Interviewer: The target is an ADF-H domain-containing protein from an unclassified Phytomonas, possibly just one domain of it: MIASGITLGNDVSKAMHDVRMKHTRYAVFSINSDGKEIVTTKVGPREATYDQFIEQINLNEPCYVAFDYEYVDGPLISKLLLILWIPDTAKPRIKMLYSSSFDAFACASQGFMRVQVNEAAGLEKSEIVKYIKSHSLLKVS

The starting minibinder is: QRRESEIERRREEIEEERNELEEKFFEVFDRQYEEMKEKFKDYDPKIRKKMERKFLKYMSEQFELLQRRFDEEVERQ

Computed backbone of the complex, before any changes:
């Protein structure tokens, strides 16, 4: 009965590391039923596609997703995303908990671009790429 | 200066207070959420979504501040 703030479950840091090191394509995390712990609920192998990922998650409920997103923009671009999926239709307390718990990932999410998405349209590939481009801080002159 | 059992008891007291305040926070959250929904119920849907997102952001920040205060109090023990 110790955890009164949200904590990362034992395997979350490893799952994040595996995505960062390209051992897996993605990992999905949820806050457990008592609201005190973030746990890994799904891991996608390197061959998983973004479309397969979208088909396999429950878009009616919030979650966090670490995703090594690849797209072609001339060369193949790889970008580590930490997606905060908070659908507008989710229950208000749950939305607040997911929003307020995002910083629990601070150490584990180094190198990940944080992306909040509230509607399914925002998960479209073109919107994700647009977000990546608009939030890339490096400008070579 | 403090015995280990006194430190543990004090930490348990802090956690009990944290839990009580969390419950009260969510009671206030629920009430204010409904008030916000009623206030904007006749507005354009896009504006209603924007107001809800702003409300959630504000409440999320207040919840983080509450949690930080308790984390700091535990550290003082």
């Amino acid at each position: 009965m110790i955890a009164s703030g949200i904590t990362l479950g034992n395997d979350v840091s490893k799952a994040m590391h595996d995505v960062r090191m390209k051992h897996t394509r993605y990992a999905v995390f949820s806050i457990n039923s008592d609201g005190k712990e973030i746990v890994t609920t799904k891991v996608g192998p390197r061959e998983a596609t973004y479309d397969q990922f979208i088909e396999q998650i429950n878009l009616n409920e919030p979650c966090y997703v670490a995703f090594d997103y690849e797209y072609v923009d001339g060369p193949l671009i790889s970008k580590l995303l930490l997606i905060l999926w908070i659908p507008d239709t989710a229950k208000p307390r749950i939305k607040m908990l997911y929003s307020s718990s995002f910083d629990a990932f601070a150490c584990a999410s180094q190198g990940f671009m944080r992306v909040q998405v509230n509607e399914a349209a925002g998960l479209e590939k073109s919107e994700i790429v647009k977000y990546i481009k608009s939030h890339s801080l490096l400008k070579v002159s | 200066q403090r015995r280990e059992s006194e430190i543990e008891r004090r930490r348990e007291e802090i956690e009990e207070e944290r839990n009580e305040l969390e419950e009260k926070f969510f009671e206030v959250f629920d009430r204010q959420y409904e008030e916000m929904k009623e206030k904007f119920k006749d507005y354009d849907p896009k504006i209603r979504k924007k107001m809800e997102r702003k409300f959630l952001k504000y409440m999320s920040e207040q919840f983080e501040l509450l949690q930080r205060r308790f984390d700091e109090e535990v550290e003082r023990q």

All structures and binding effects here are computer predictions, not laboratory measurements.

The first step is D30Y+F63H. On the binder's first helix, D30 forms a salt bridge with target R93; on its second, F63 rests against target M96 and L97. Does this make a better binder?

Designer: No, a far worse one, by prediction. Y30 lies against target P92 and R93 but cannot pair charges, and the more polar H63 makes no lasting contact. Binder E22 and R53 each lose a salt bridge too. Either substitution could be responsible.

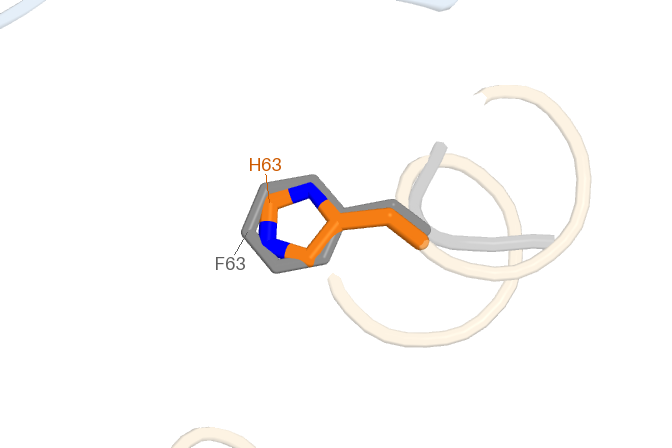
F63H, with the old binder laid onto the new pose and no target residue near enough to draw; close-ups show old side chains gray, new ones orange and target residues blue. In every panel, a dashed line is a polar contact in that particular model; some don't hold up in repeat predictions, and the text doesn't count them.

Interviewer: F26, on the first helix, presses against target R93 and M96. What consequence does F26D have?

Designer: Predicted binding becomes much weaker, and the binder cannot be placed reliably. Probably a short, charged side chain cannot replace a ring covering methionine and the nonpolar stem of arginine.

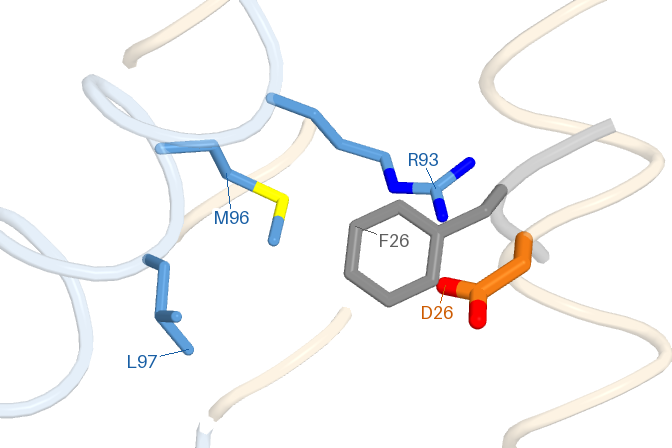
F26D beside target R93, M96 and L97.

Interviewer: Its neighbor E27 only grazes target R93. Could E27N cost some grip?

Designer: No, the modelled grip stays about as before. N27 also just grazes that arginine, so the charge here seems dispensable. The starting sequence remains the working design.

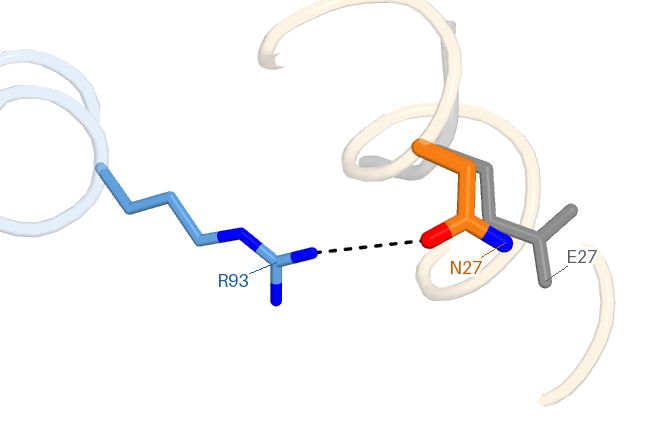
E27N near target R93.

Interviewer: E22, on the first helix, pairs with target K36, while F63 touches target M96 and L97. Does E22S+F63L strengthen binding?

Designer: No, predicted binding gets weaker. Serine gives up the salt bridge, and leucine keeps only the M96 contact. Both losses could contribute.

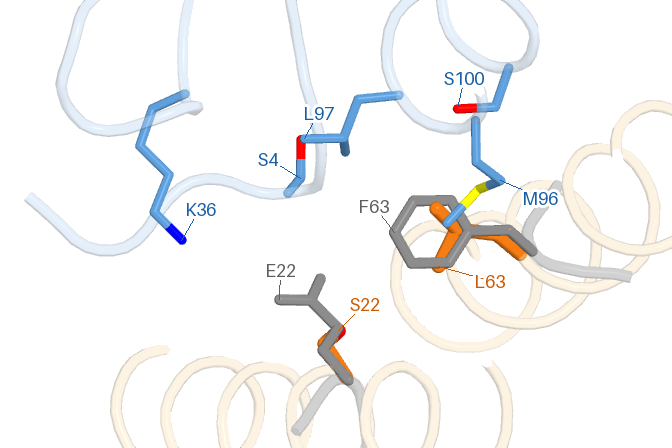
E22S+F63L with target S4, K36, M96, L97 and S100.

Interviewer: Earlier on that helix, E15 brushes target I2 and S4. Is E15L a gain or a loss?

Designer: A predicted loss. L15 merely brushes I2, and binder D71 gains a hydrogen bond to the backbone of target S4. These contacts don't explain the decline.

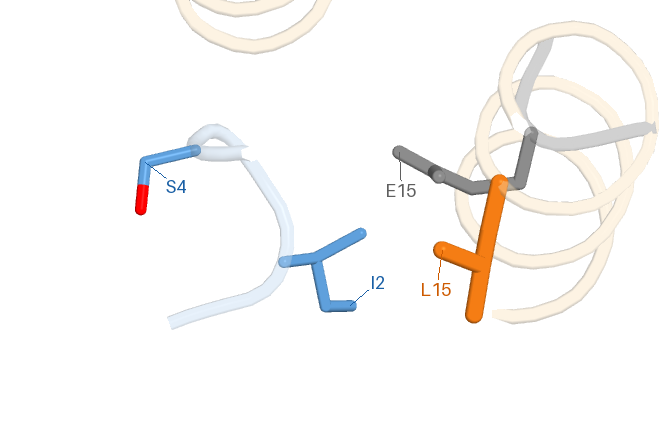
E15L near target I2 and S4.

Interviewer: Y33, on the first helix, leans on target P92; E52, on the second, pairs with target K95. Does Y33I+E52Y make a better binder?

Designer: No, the prediction is far worse. I33 still touches the proline, and Y52 hydrogen-bonds to the lysine. Losing a flat ring against proline, losing a charge pair, or both may explain it.

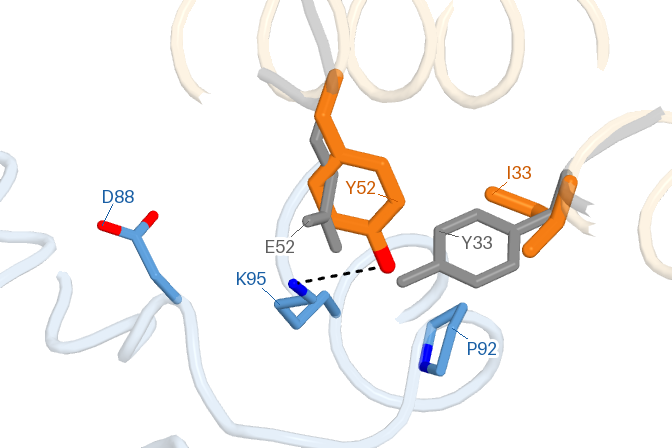
Y33I+E52Y with target D88, P92 and K95.

Interviewer: What does Y33K do, changing only that tyrosine against target P92?

Designer: Computed binding becomes much weaker, with no dependable pose. Lysine presumably covers proline poorly and brings positive charge near target R93 and K95.

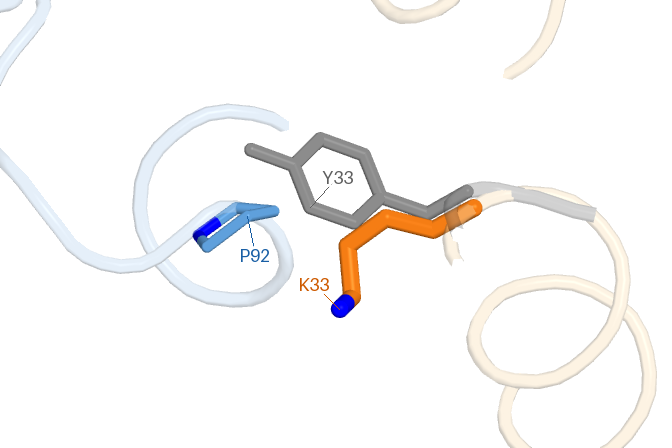
Y33K beside target P92.

Interviewer: S60, on the second helix, nestles against target M96, S99 and S100, hydrogen-bonding to S99. Could S60Y cost some grip?

Designer: Yes, the predicted grip loosens. Tyrosine touches M96 and S100 but loses the hydrogen bond. The binder shifts, and its R53 parts from target D88, N118 and E119. The ring is probably too bulky here.

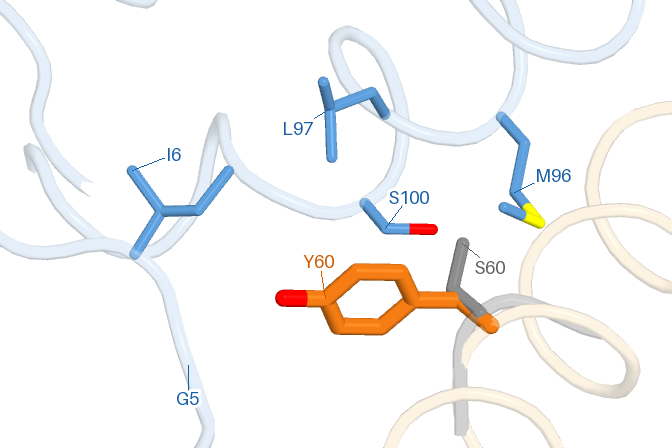
S60Y, with the old binder laid onto the new pose, among target G5, I6, M96, L97 and S100.

Interviewer: K49, also on the second helix, pairs with target E119. Does K49R+S60L, which again replaces the serine bonded to target S99, strengthen binding?

Designer: No, modelled binding gets far weaker. R49 hardly reaches target D88 and E119, and L60 keeps M96 and S100 without the hydrogen bond. The binder again shifts and loses the same R53 contacts. That repetition suggests crowding at 60, though K49R may contribute.

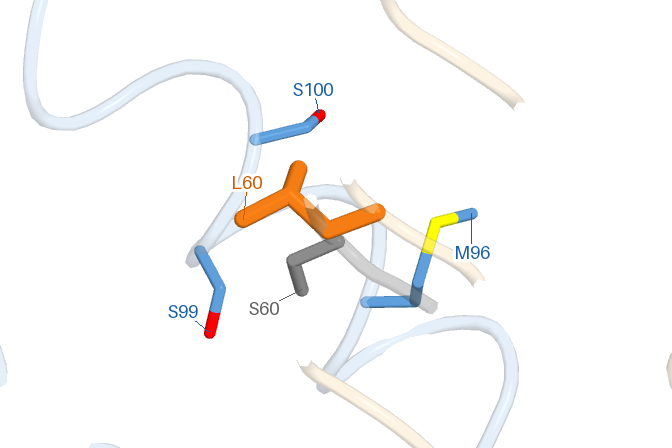
S60L with target M96, S99 and S100.

Interviewer: F29, on the first helix, covers target P92, R93 and M96, and F63 meets M96 from the second. Is F29Q+F63L a gain or a loss?

Designer: A large predicted loss. Q29 has no stable contact, and L63 scarcely reaches M96. The pose moves, breaking salt bridges from binder E22, D30 and R53. Removing two rings probably leaves too little nonpolar surface to seat the methionine.

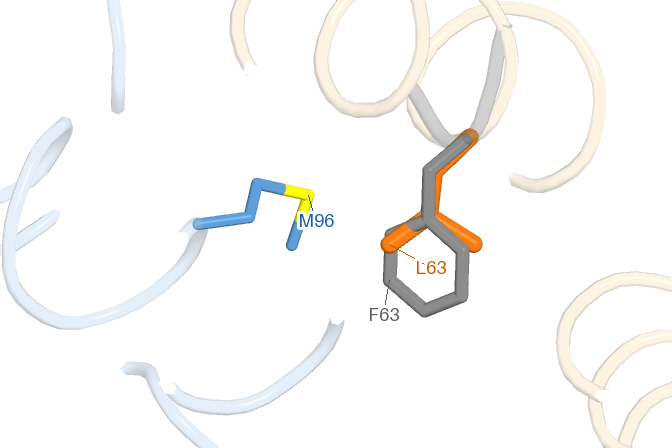
F63L near target M96, with the old binder laid onto the new pose.

Interviewer: E64, on the second helix, lies against target S100, close to target D103. Does E64K make a better binder?

Designer: Yes, by prediction it does. Lysine keeps the S100 contact and forms a salt bridge with D103, so repulsion likely becomes attraction. Binder N19 also gains a hydrogen bond to target K36, and binder S60 one to the S100 backbone. This becomes the working design.

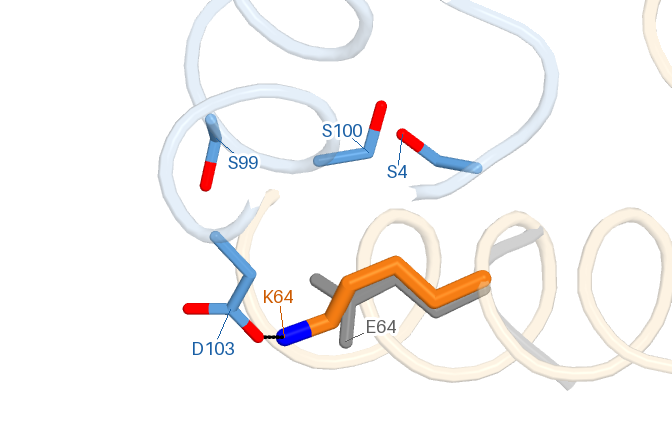
E64K with target S4, S99, S100 and D103.

Interviewer: Binder E52 pairs with target K95, while binder R53 pairs with target D88 and E119 and touches N118. What consequence does E52K+R53Y have?

Designer: Predicted binding falls far below the working design's. K52 finds no steady partner, and Y53 only skims N118. Binder K49 picks up D88, but that apparently cannot offset three lost salt bridges.

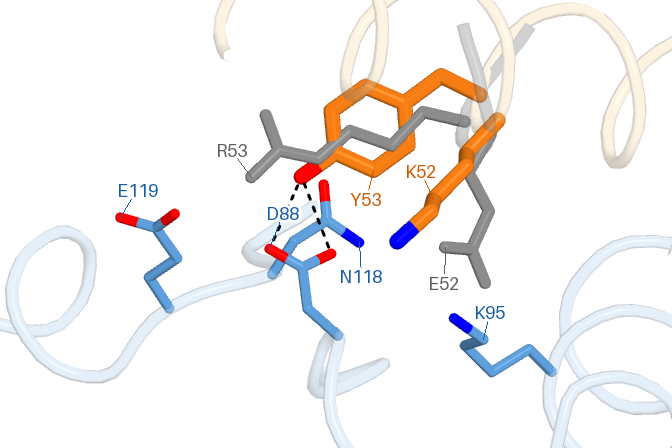
E52K+R53Y with target D88, K95, N118 and E119.

Interviewer: Binder F26 touches target R93 and M96; binder F63 now touches target M96, L97 and S100. Could F26V+F63V cost some grip?

Designer: Yes, the modelled grip loosens greatly. Both valines touch target I2, but V26 loses M96, V63 loses L97, and the bonds to target K36 disappear. Being hydrophobic seems insufficient; size and shape probably matter too.

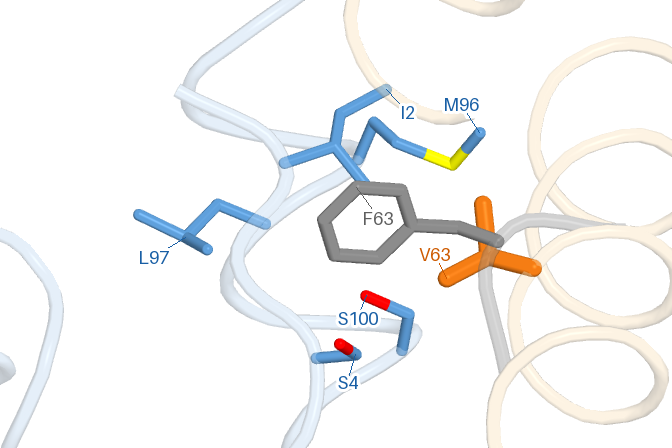
F63V with target I2, S4, M96, L97 and S100.

Interviewer: D30P+F63Y replaces the aspartate paired with target R93 and the ring against target M96, L97 and S100. Does it strengthen binding?

Designer: No, predicted binding gets far weaker, and the placement is uncertain. Proline removes the charge and may distort the first helix, while tyrosine's hydroxyl may suit its surroundings poorly. Their effects cannot be separated.

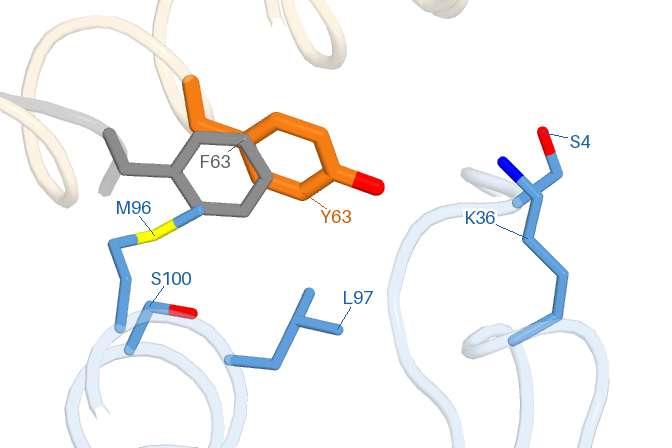
F63Y with target S4, K36, M96, L97 and S100.

Interviewer: On the first helix, N19 hydrogen-bonds to target K36, and F26 rests on target R93 and M96. Is N19E+F26Y a gain or a loss?

Designer: A wash, by prediction, so the working design stays. E19 holds no contact, while Y26 keeps both of phenylalanine's. Unless the effects cancel, that hydrogen bond matters little and either ring serves at 26.

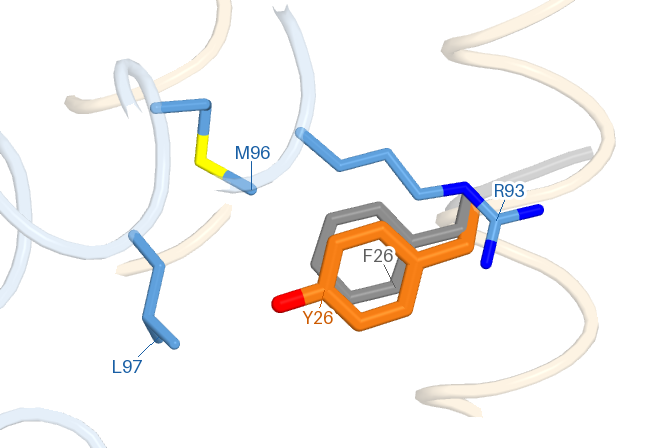
F26Y with target R93, M96 and L97.

Interviewer: On the second helix, L56 lies against target K95 and M96, and Q67 against target S4 and G5. Does L56E+Q67Y make a better binder?

Designer: No, it is predicted to be worse. Y67 keeps the same partners, while E56 gains a salt bridge to K95 but leaves M96. The charge pair may not repay the lost nonpolar contact, although Y67 could share the blame.

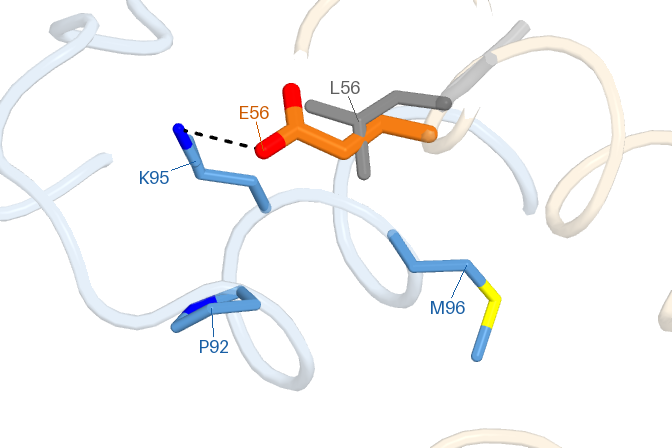
L56E with target P92, K95 and M96.

Interviewer: L21, on the first helix, has no regular target contact, while L56 touches target K95 and M96. What does L21A+L56I do?

Designer: Predicted binding becomes stronger, making this the working design. A21 stays clear of the target, while I56 keeps both contacts and adds P92. Isoleucine's branching may fit this surface better, but neither substitution appears alone, so the credit is uncertain.

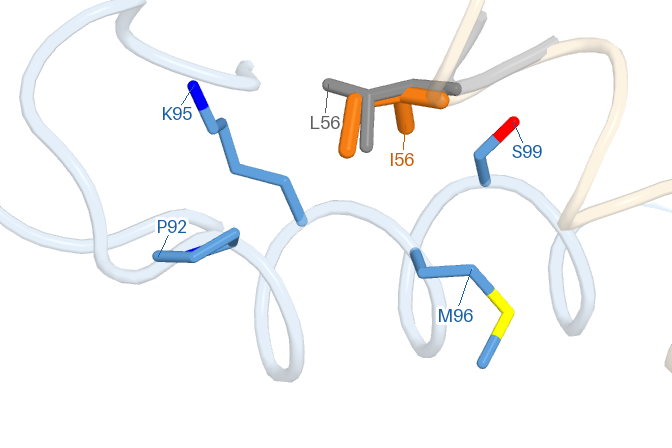
L56I with target P92, K95, M96 and S99.

Interviewer: Binder R53 holds target D88, N118 and E119; binder K64 touches target S100 and pairs with D103. Could R53K+K64R cost some grip?

Designer: Yes, the computed grip loosens. K53 only brushes D88 and N118, R64 keeps S100 but loses D103, and binder S60 loses its bond to target S99. Both charges are preserved, so reach and geometry probably matter.

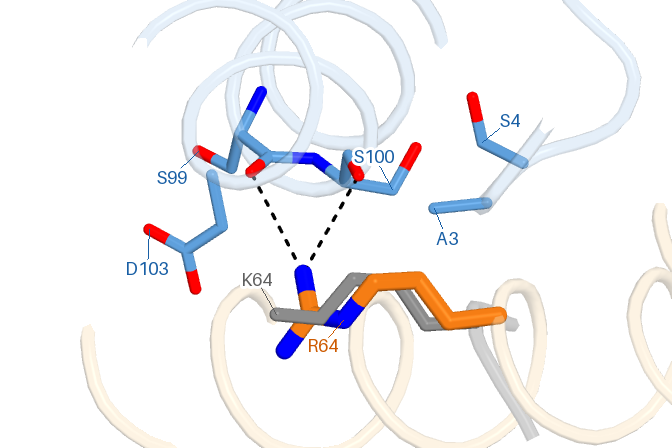
K64R with target A3, S4, S99, S100 and D103.

Interviewer: Which design comes out best overall?

Designer: The one carrying L21A+L56I+E64K, predicted to bind far better than the start: QRRESEIERRREEIEEERNEAEEKFFEVFDRQYEEMKEKFKDYDPKIRKKMERKFIKYMSEQFKLLQRRFDEEVERQ

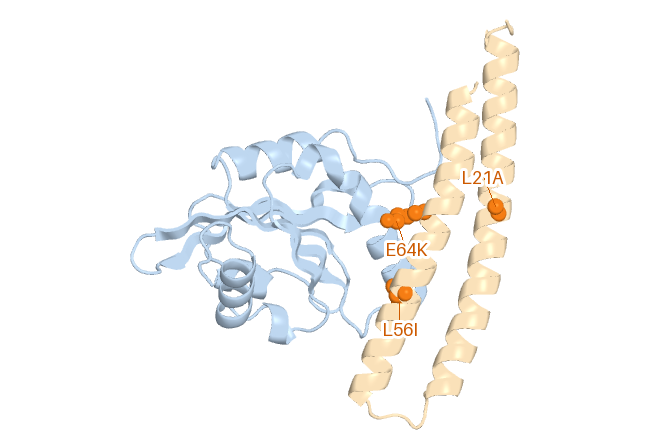
The final complex, with the target pale blue, the binder pale orange and side chains that differ from the start as orange spheres.

Interviewer: What does this target want from a binder?

Designer: The predictions favor nonpolar cover over the target's helical P92, R93, M96 and L97, supplied by aromatic rings at binder positions 25, 26, 29, 33 and 63, with isoleucine at 56. F25 is never varied, and F29 and F63 change only alongside other substitutions, so those preferences are less certain. Position 60 favors a small serine that can hydrogen-bond to target S99.

Around that core, they favor complementary charges: binder E22, D30 and E52 facing target K36, R93 and K95, and binder K49, R53 and K64 facing target E119, D88 and D103. They disfavor shrinking or charging the core rings, adding bulk at 60, placing an acid beside target D103, and treating lysine and arginine as interchangeable.